Mutating a nanobody against a Sporomusaceae chorismate mutase

The nanobody covered a largely helical face of chorismate mutase from Sporomusaceae, where exposed hydrophobic side chains sat among charged ones, together with a neighbouring strand and loops. All structures and binding effects here were predicted by computation, and experiments might disagree.

Target sequence: MVNILRGVRGATTVINNDRQEISVRVIELLNEIVKENGLEKEDIAAAIFSSTPDLNAGFPAVGARMLGWNEVPLFGTQEVECPDALPRCIRVLILWNTDRNQNQIKHIYLHHAVALRQDIADQPV

Starting nanobody: QVQLQESGGGLVQAGGSLRLSCAASGSSSIIKLMGWYRQAPGKQREFVAISYLDLIFYAGSVKGRFTISRDNAKNTVYLQMNSLEPEDTAVYYCNVALRYGEYWGQGTQVTVSA

The two are predicted to dock like this:
Amino acid sequence: MVNILRGVRGATTVINNDRQEISVRVIELLNEIVKENGLEKEDIAAAIFSSTPDLNAGFPAVGARMLGWNEVPLFGTQEVECPDALPRCIRVLILWNTDRNQNQIKHIYLHHAVALRQDIADQPV
Amino acid sequence: QVQLQESGGGLVQAGGSLRLSCAASGSSSIIKLMGWYRQAPGKQREFVAISYLDLIFYAGSVKGRFTISRDNAKNTVYLQMNSLEPEDTAVYYCNVALRYGEYWGQGTQVTVSA
Repeated sequence: MVNILRGVRGATTVINNDRQEISVRVIELLNEIVKENGLEKEDIAAAIFSSTPDLNAGFPAVGARMLGWNEVPLFGTQEVECPDALPRCIRVLILWNTDRNQNQIKHIYLHHAVALRQDIADQPV
Repeated sequence: QVQLQESGGGLVQAGGSLRLSCAASGSSSIIKLMGWYRQAPGKQREFVAISYLDLIFYAGSVKGRFTISRDNAKNTVYLQMNSLEPEDTAVYYCNVALRYGEYWGQGTQVTVSA
């Protein structure tokens, strides 16, 4: 069985720009990604987080460290500031080694981030 | 469809205590994320406390005074509020999050008099 580098996407939202709420919503998101994809920490090459500009009270990577992802490279960045973008949103891209085909990867969108689901984003004009 | 019923609000003097309760019905499984938010008149709804399974998180303004707990068999979350201050006066909302749904109670009023 041959593992290939693939990406899984996730997103969630928070109600307040609050350090503790950011951490718990990231923990929830990462747990769902792990559960739905059978993801093992040892297979993760990197996890890249982004926060919308209205979220500056905490780092999403703290949630990953609270889950014991201490050996996983974690990177954080800010989303492009766009007036009509979904507010208070945290996104993650996890790169991992897996034997899944591209169409078998389950991307996870929680809370108000359900508006970002791939099936909605791929719809024609 | 999950339905939430808050109880336990009321009027209390500063320094007093209240215990809020929120029972979730309509779910056959344990609800992983349960919490409390509050909204004072003219202000945005703000985070108070969240329980994600055994993990517990508090807003800085209530840490040490409020305690969240849960009874998973009843899908019920509690908020023990001690050392109440007039600034704690708000409508308190129960929040329950499922994978593709987030539910709110109608709220319970907490009023703390000086």

Numbering ran sequentially along each chain, without an antibody scheme. Each variant was built on and compared with the best design so far, called the reference. Mutated residues always belonged to the nanobody, and the partners named for them to the target.

The first variant changed aspartate 54 to glutamate in CDR2 and arginine 99 to lysine in CDR3. Asp54 had no stable partner, while Arg99 formed salt bridges with Glu32 and Glu36. The pair was predicted to be neutral and was not kept. Glu54 stayed free, and Lys99 paired with Glu36 and lay against Leu110, so lysine seemed an adequate substitute.

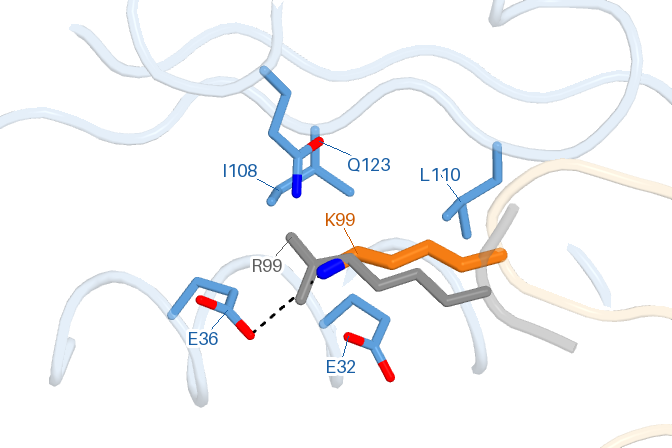
Arginine 99 to lysine near target Glu32, Glu36 and Leu110, with the old side chain gray, the new one orange and target residues blue. Each close-up shows one of several predicted models, with close polar atoms joined by dashes; the description keeps to bonds found in a majority of the models.

Next came alanine 97 to phenylalanine and arginine 99 to tryptophan, both in CDR3. Ala97 only grazed Glu28 and His111, and Arg99 held its salt bridges. Binding was predicted to be severely impaired. No reliable binding mode emerged, perhaps because the large rings crowded the loop.

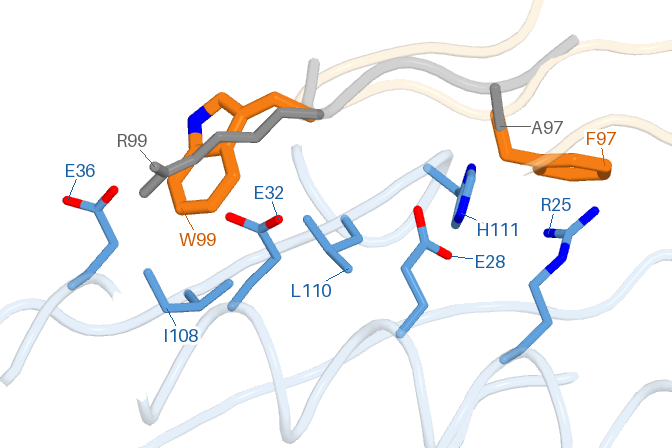
Alanine 97 to phenylalanine and arginine 99 to tryptophan, overlaid on the reference pose near target Glu28, Glu32 and His111.

In CDR2, tyrosine 52 to aspartate was combined with phenylalanine 57 to threonine. Tyr52 rested on Val24, Ile27 and Glu28 and hydrogen-bonded to Asn31, while Phe57 covered Gln20, Val24 and Met66. This was predicted to be strongly deleterious. The complex could not be modelled with confidence. Small polar residues probably left the hydrophobic patch uncovered, and Asp52 may have repelled Glu28.

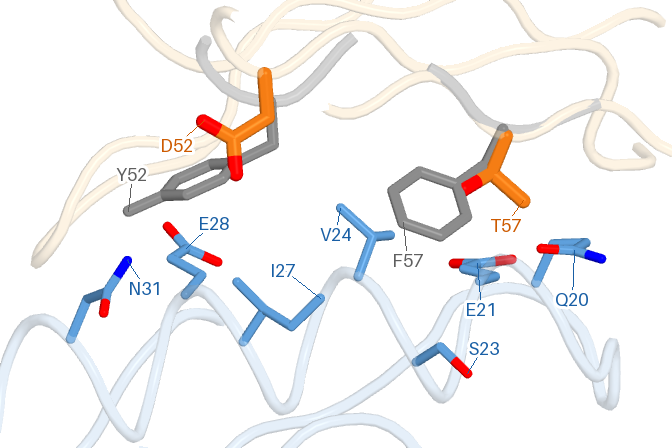
Tyrosine 52 to aspartate and phenylalanine 57 to threonine, overlaid on the reference pose near target Gln20, Val24, Ile27 and Glu28.

Another variant carried leucine 33 to glutamine in CDR1, phenylalanine 57 to leucine and arginine 99 to proline. The old residues touched Arg25, the Val24 patch and the Glu32 and Glu36 pair, respectively. Affinity was expected to fall sharply. With no dependable pose and all three CDRs altered, no single cause could be identified.

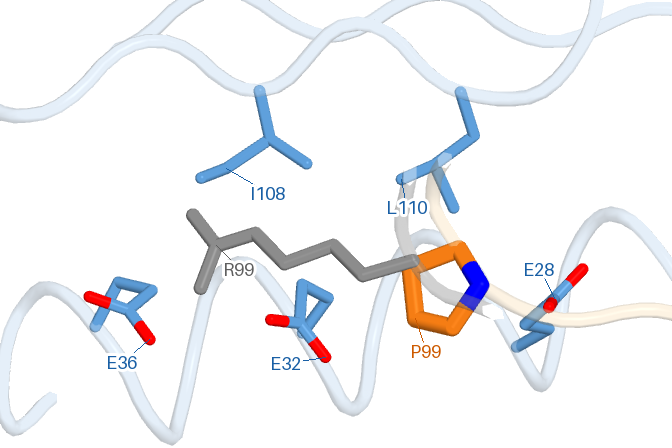
Arginine 99 to proline near target Glu32, Glu36 and Leu110.

Isoleucine 30 to proline in CDR1 came with tyrosine 58 to asparagine in CDR2. Ile30 had no lasting target contact, and Tyr58 only brushed Gln20. The variant was predicted to improve binding and became the reference. Contacts at both positions were unchanged and did not explain the gain, although proline might have stiffened CDR1.

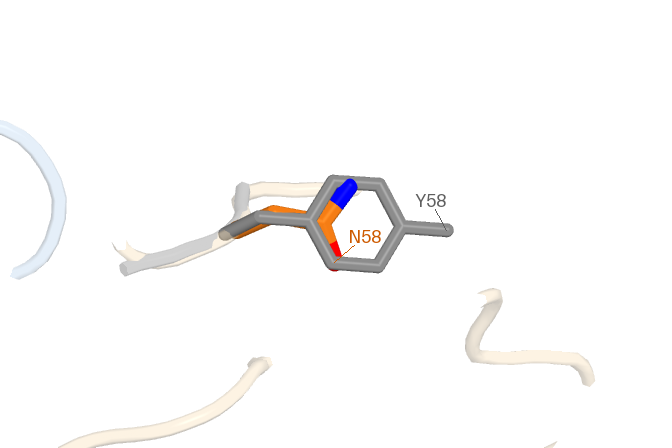
Tyrosine 58 to asparagine, with no target residue near enough to draw.

Tyrosine 52 to leucine was then paired with glutamate 102 to arginine in CDR3. Tyr52 held its place on the helix, and Glu102 touched Ile15 and formed a salt bridge with Arg25. A large reduction in affinity was expected. No trustworthy pose was found. Leucine could not hydrogen-bond to Asn31, and Arg102 would have faced another positive charge, so either could have been responsible.

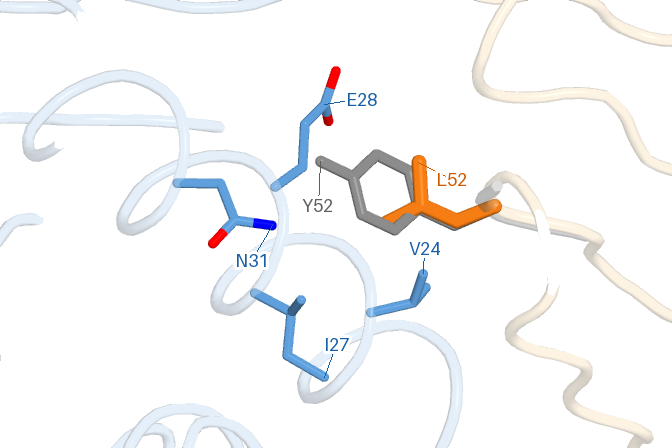
Tyrosine 52 to leucine, overlaid on the reference pose near target Val24, Ile27, Glu28 and Asn31.

The following variant had tyrosine 52 to phenylalanine and arginine 99 to tryptophan. Tyr52 still reached Asn31, while Arg99 paired with Glu32 and Glu36, leaned on Leu110 and shared a backbone hydrogen bond with His111. The mutations were predicted to impair binding greatly. Placement of the nanobody was uncertain, and the missing hydroxyl could not be separated from the bulky tryptophan as a cause.

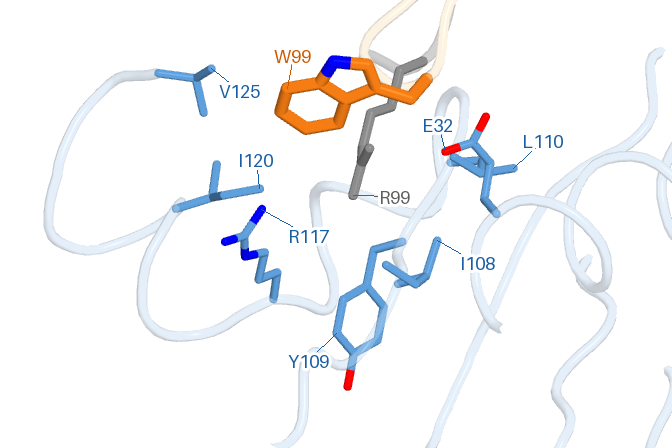
Arginine 99 to tryptophan near target Glu32, Ile108, Tyr109 and Leu110.

Leucine 33 to methionine, aspartate 54 to glutamate and asparagine 58 back to tyrosine were tried together. Leu33 only skimmed Arg25 and Glu28, Asp54 was free, and Asn58 brushed Gln20. The set was predicted to be beneficial and became the reference. Met33 settled against Arg25 and Glu28, while the other two positions gained nothing. Flexible methionine may have fitted better along those long side chains, though its effect was not isolated.

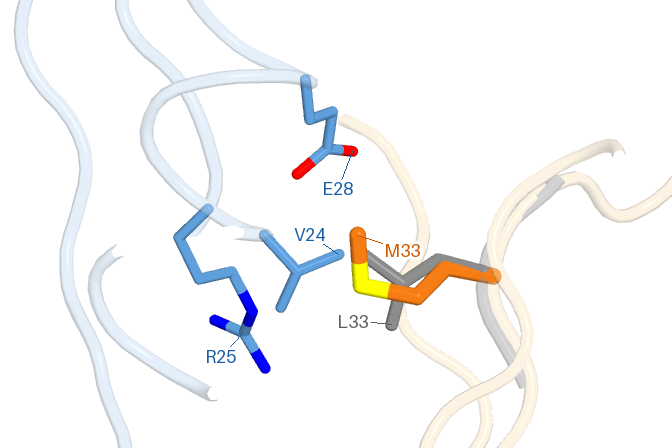
Leucine 33 to methionine near target Val24, Arg25 and Glu28.

Arginine 99 to lysine returned alongside glycine 101 to alanine in CDR3. Arg99 now engaged Glu32, Leu110 and the His111 backbone, and Gly101 grazed His111. Affinity was expected to stay about the same, so the reference stood. Lys99 preserved those interactions, while Ala101 had no stable partner. Nanobody Lys32 lost its salt bridge to target Glu32 and framework Phe47 gained contact with target Asn16, possibly offsetting each other.

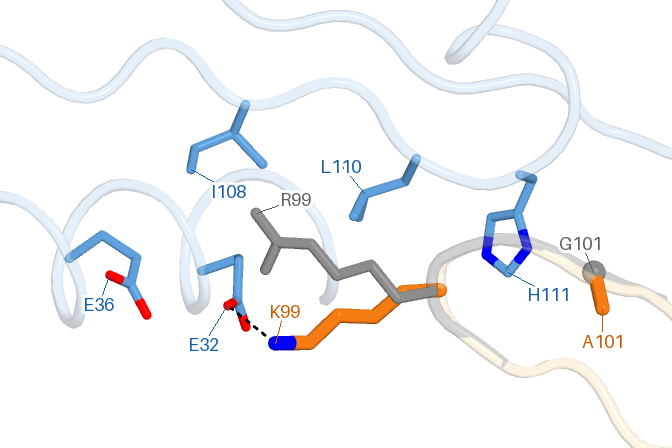
Arginine 99 to lysine and glycine 101 to alanine near target Glu32, Leu110 and His111.

Leucine 53 to alanine in CDR2 accompanied asparagine 95 to aspartate in CDR3. Leu53 lightly touched Asn31, as Asn95 did Ile15 and Arg25. The pair was predicted to be deleterious. Ala53 lost its contact, and Asp95 formed no salt bridge with Arg25. An unpaired charge at the interface may have been costly, but these faint contacts settled little.

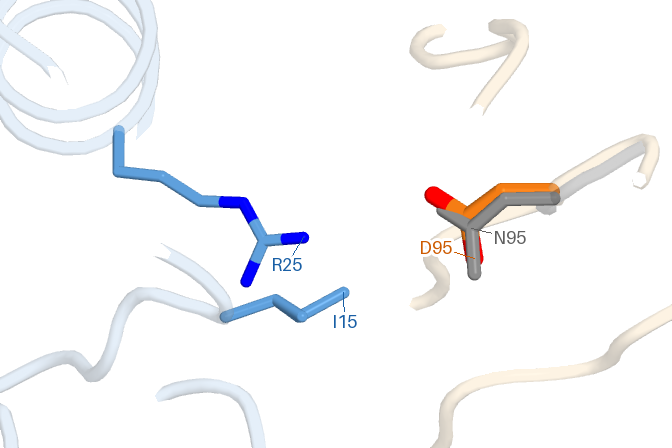
Asparagine 95 to aspartate near target Ile15 and Arg25.

Asparagine 95 to proline was tested with arginine 99 to serine. Asn95 lay close to Ile15 and Arg25, and Arg99 spanned Glu32, Leu110 and His111. Binding was predicted to be badly impaired. Pro95 grazed only Ile15, and Ser99 only Val114. Serine was probably too short to replace arginine, and proline may have distorted the base of CDR3.

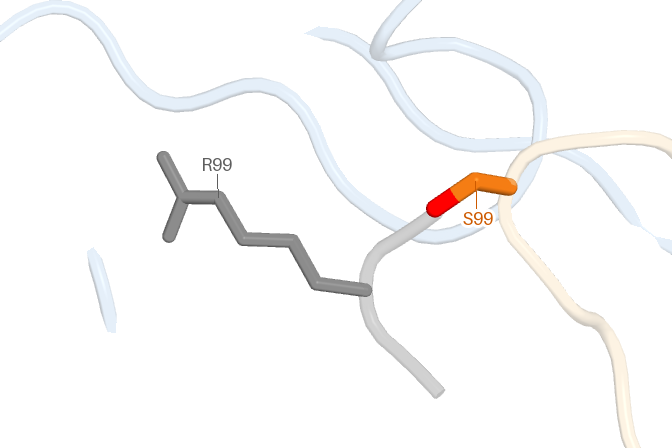
Arginine 99 to serine, with the old binder overlaid on the new pose and no target residue near enough to draw.

Phenylalanine 57 to leucine, at the residue covering Gln20, Val24 and Met66, was joined by arginine 99 to lysine, at the residue bridging to Glu32. This was expected to reduce affinity. Leu57 retained only Gln20, nanobody Leu55 shifted from target Ile27 to Met66, and nanobody Lys32 lost its salt bridge. Lys99 kept arginine's contacts and added Glu36. Since lysine had been tolerated twice, the lost ring was the likelier cause.

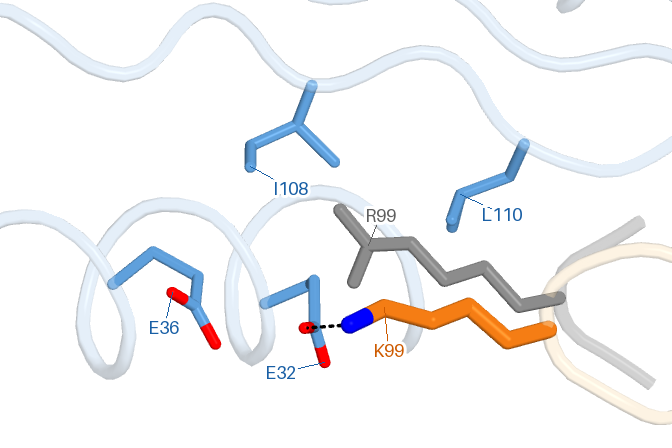
Arginine 99 to lysine near target Glu32, Glu36, Ile108 and Leu110.

A further variant combined tyrosine 58 to arginine, arginine 99 to tyrosine and, also in CDR3, tyrosine 100 to phenylalanine. Tyr58 brushed Gln20, Arg99 had its usual partners, and Tyr100 lay on Val114 and Arg117, hydrogen-bonding to the latter. The combination was predicted to be neutral and was not adopted. Arg58 still brushed Gln20, and Phe100 kept only Val114. Tyr99 lost the salt bridge but retained Leu110 and the His111 backbone bond, suggesting that these could matter more than charge.

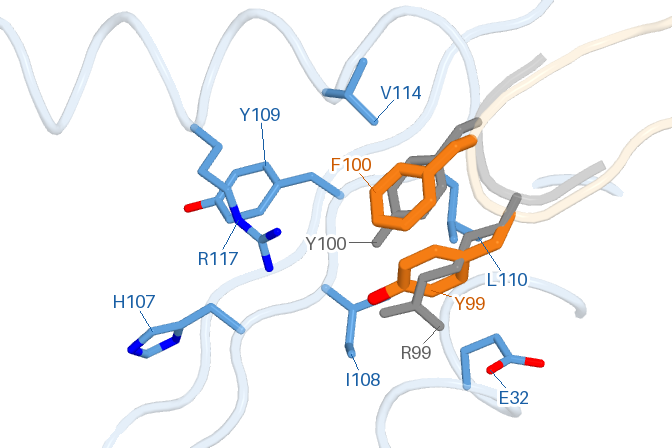
Arginine 99 to tyrosine and tyrosine 100 to phenylalanine near target Glu32, Leu110, Val114 and Arg117.

Phenylalanine 57 to asparagine and tyrosine 100 to arginine replaced the rings over Val24 and Val114, respectively. They were predicted to be highly deleterious. Asn57 hydrogen-bonded to Gln20 and still touched Val24 but lost Met66, while Arg100 sat near Arg117. The new hydrogen bonds apparently could not offset weaker hydrophobic cover and charge repulsion.

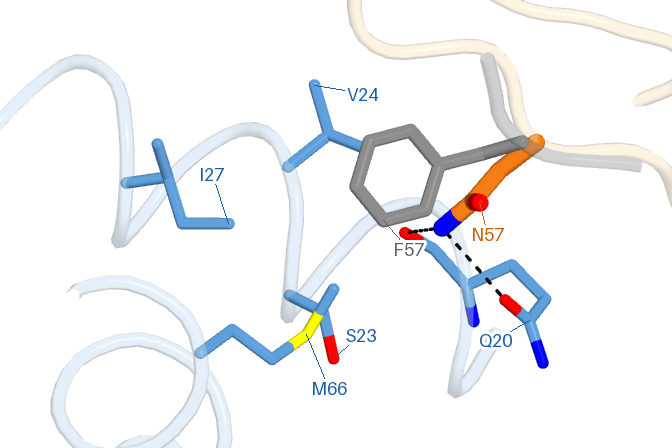
Phenylalanine 57 to asparagine near target Gln20, Val24, Ile27 and Met66.

Proline 30 to isoleucine and methionine 33 to leucine restored the original CDR1. Pro30 had no stable partner, and Met33 lay against Arg25 and Glu28. The reversion was expected to reduce affinity substantially. Ile30 stayed free and Leu33 kept the same partners, but nanobody Arg99 lost its backbone bond to target His111. Direct contacts explained little, so CDR1 may have helped to position CDR3.

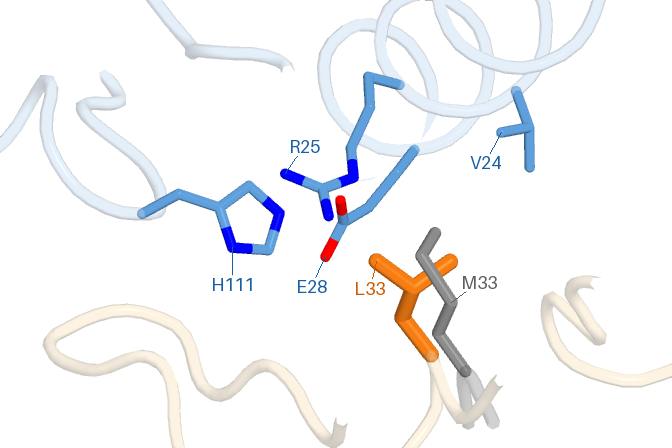
Methionine 33 to leucine near target Val24, Arg25, Glu28 and His111.

Isoleucine 56 to leucine in CDR2 was made with alanine 97 to proline. Ile56 lacked a lasting partner, and Ala97 just reached Arg25 and His111. This variant was expected to enhance affinity and became the reference. Leu56 remained free, whereas Pro97 nestled against Arg25 and His111. Its compact ring plausibly filled the gap and steadied CDR3, although Leu56 could have contributed.

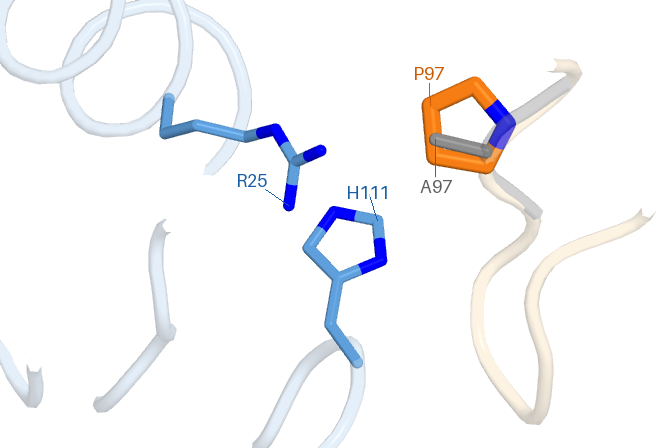
Alanine 97 to proline near target Arg25 and His111.

Tyrosine 52 to asparagine was then combined with proline 97 to histidine, altering the residue over Val24, Ile27, Glu28 and Asn31 and the one against Arg25 and His111. The prediction was for severely impaired binding. No convincing pose resulted. Asparagine probably covered too little of the helix, and histidine may have been too large.

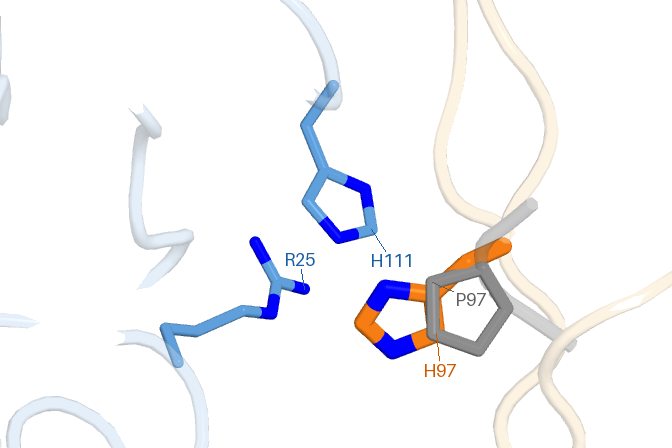
Proline 97 to histidine near target Arg25 and His111.

The best design overall therefore carried isoleucine 30 to proline, leucine 33 to methionine, aspartate 54 to glutamate, isoleucine 56 to leucine and alanine 97 to proline. It was predicted to bind far better than the start, with a confidently modelled interface.

Final nanobody: QVQLQESGGGLVQAGGSLRLSCAASGSSSPIKMMGWYRQAPGKQREFVAISYLELLFYAGSVKGRFTISRDNAKNTVYLQMNSLEPEDTAVYYCNVPLRYGEYWGQGTQVTVSA

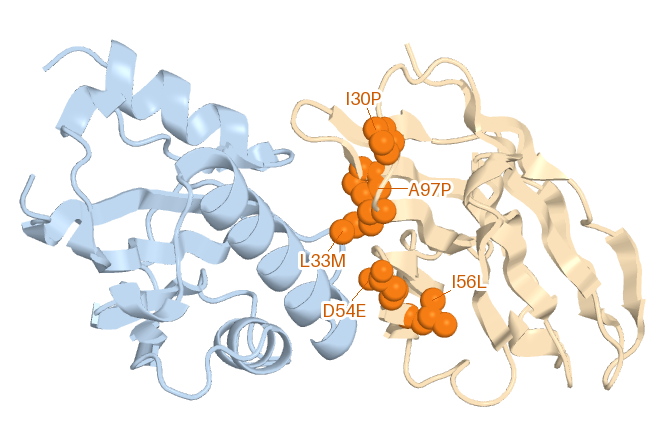
The final complex, with the target pale blue, the nanobody pale orange and side chains differing from the start as orange spheres.

The predictions favored aromatic cover of target Val24, Ile27 and Met66 by nanobody Tyr52 and Phe57, with the tyrosine hydrogen-bonding to target Asn31. Around target Arg25, Glu28 and His111, they favored flexible Met33, compact Pro97 and acidic Glu102, with Pro30 away from the contact surface. Position 99 accepted arginine, lysine or tyrosine, which all reached target Leu110, and an aromatic residue at 100 covered target Val114. Framework Tyr37, Arg45, Phe47 and Trp104, never mutated, held the target's Ile15 to Glu21 stretch. Although mutations were always tested in groups, the predictions argued against replacing Tyr52 or Phe57, larger rings at 97, tryptophan, serine or proline at 99, and positive charges facing target Arg25 or Arg117.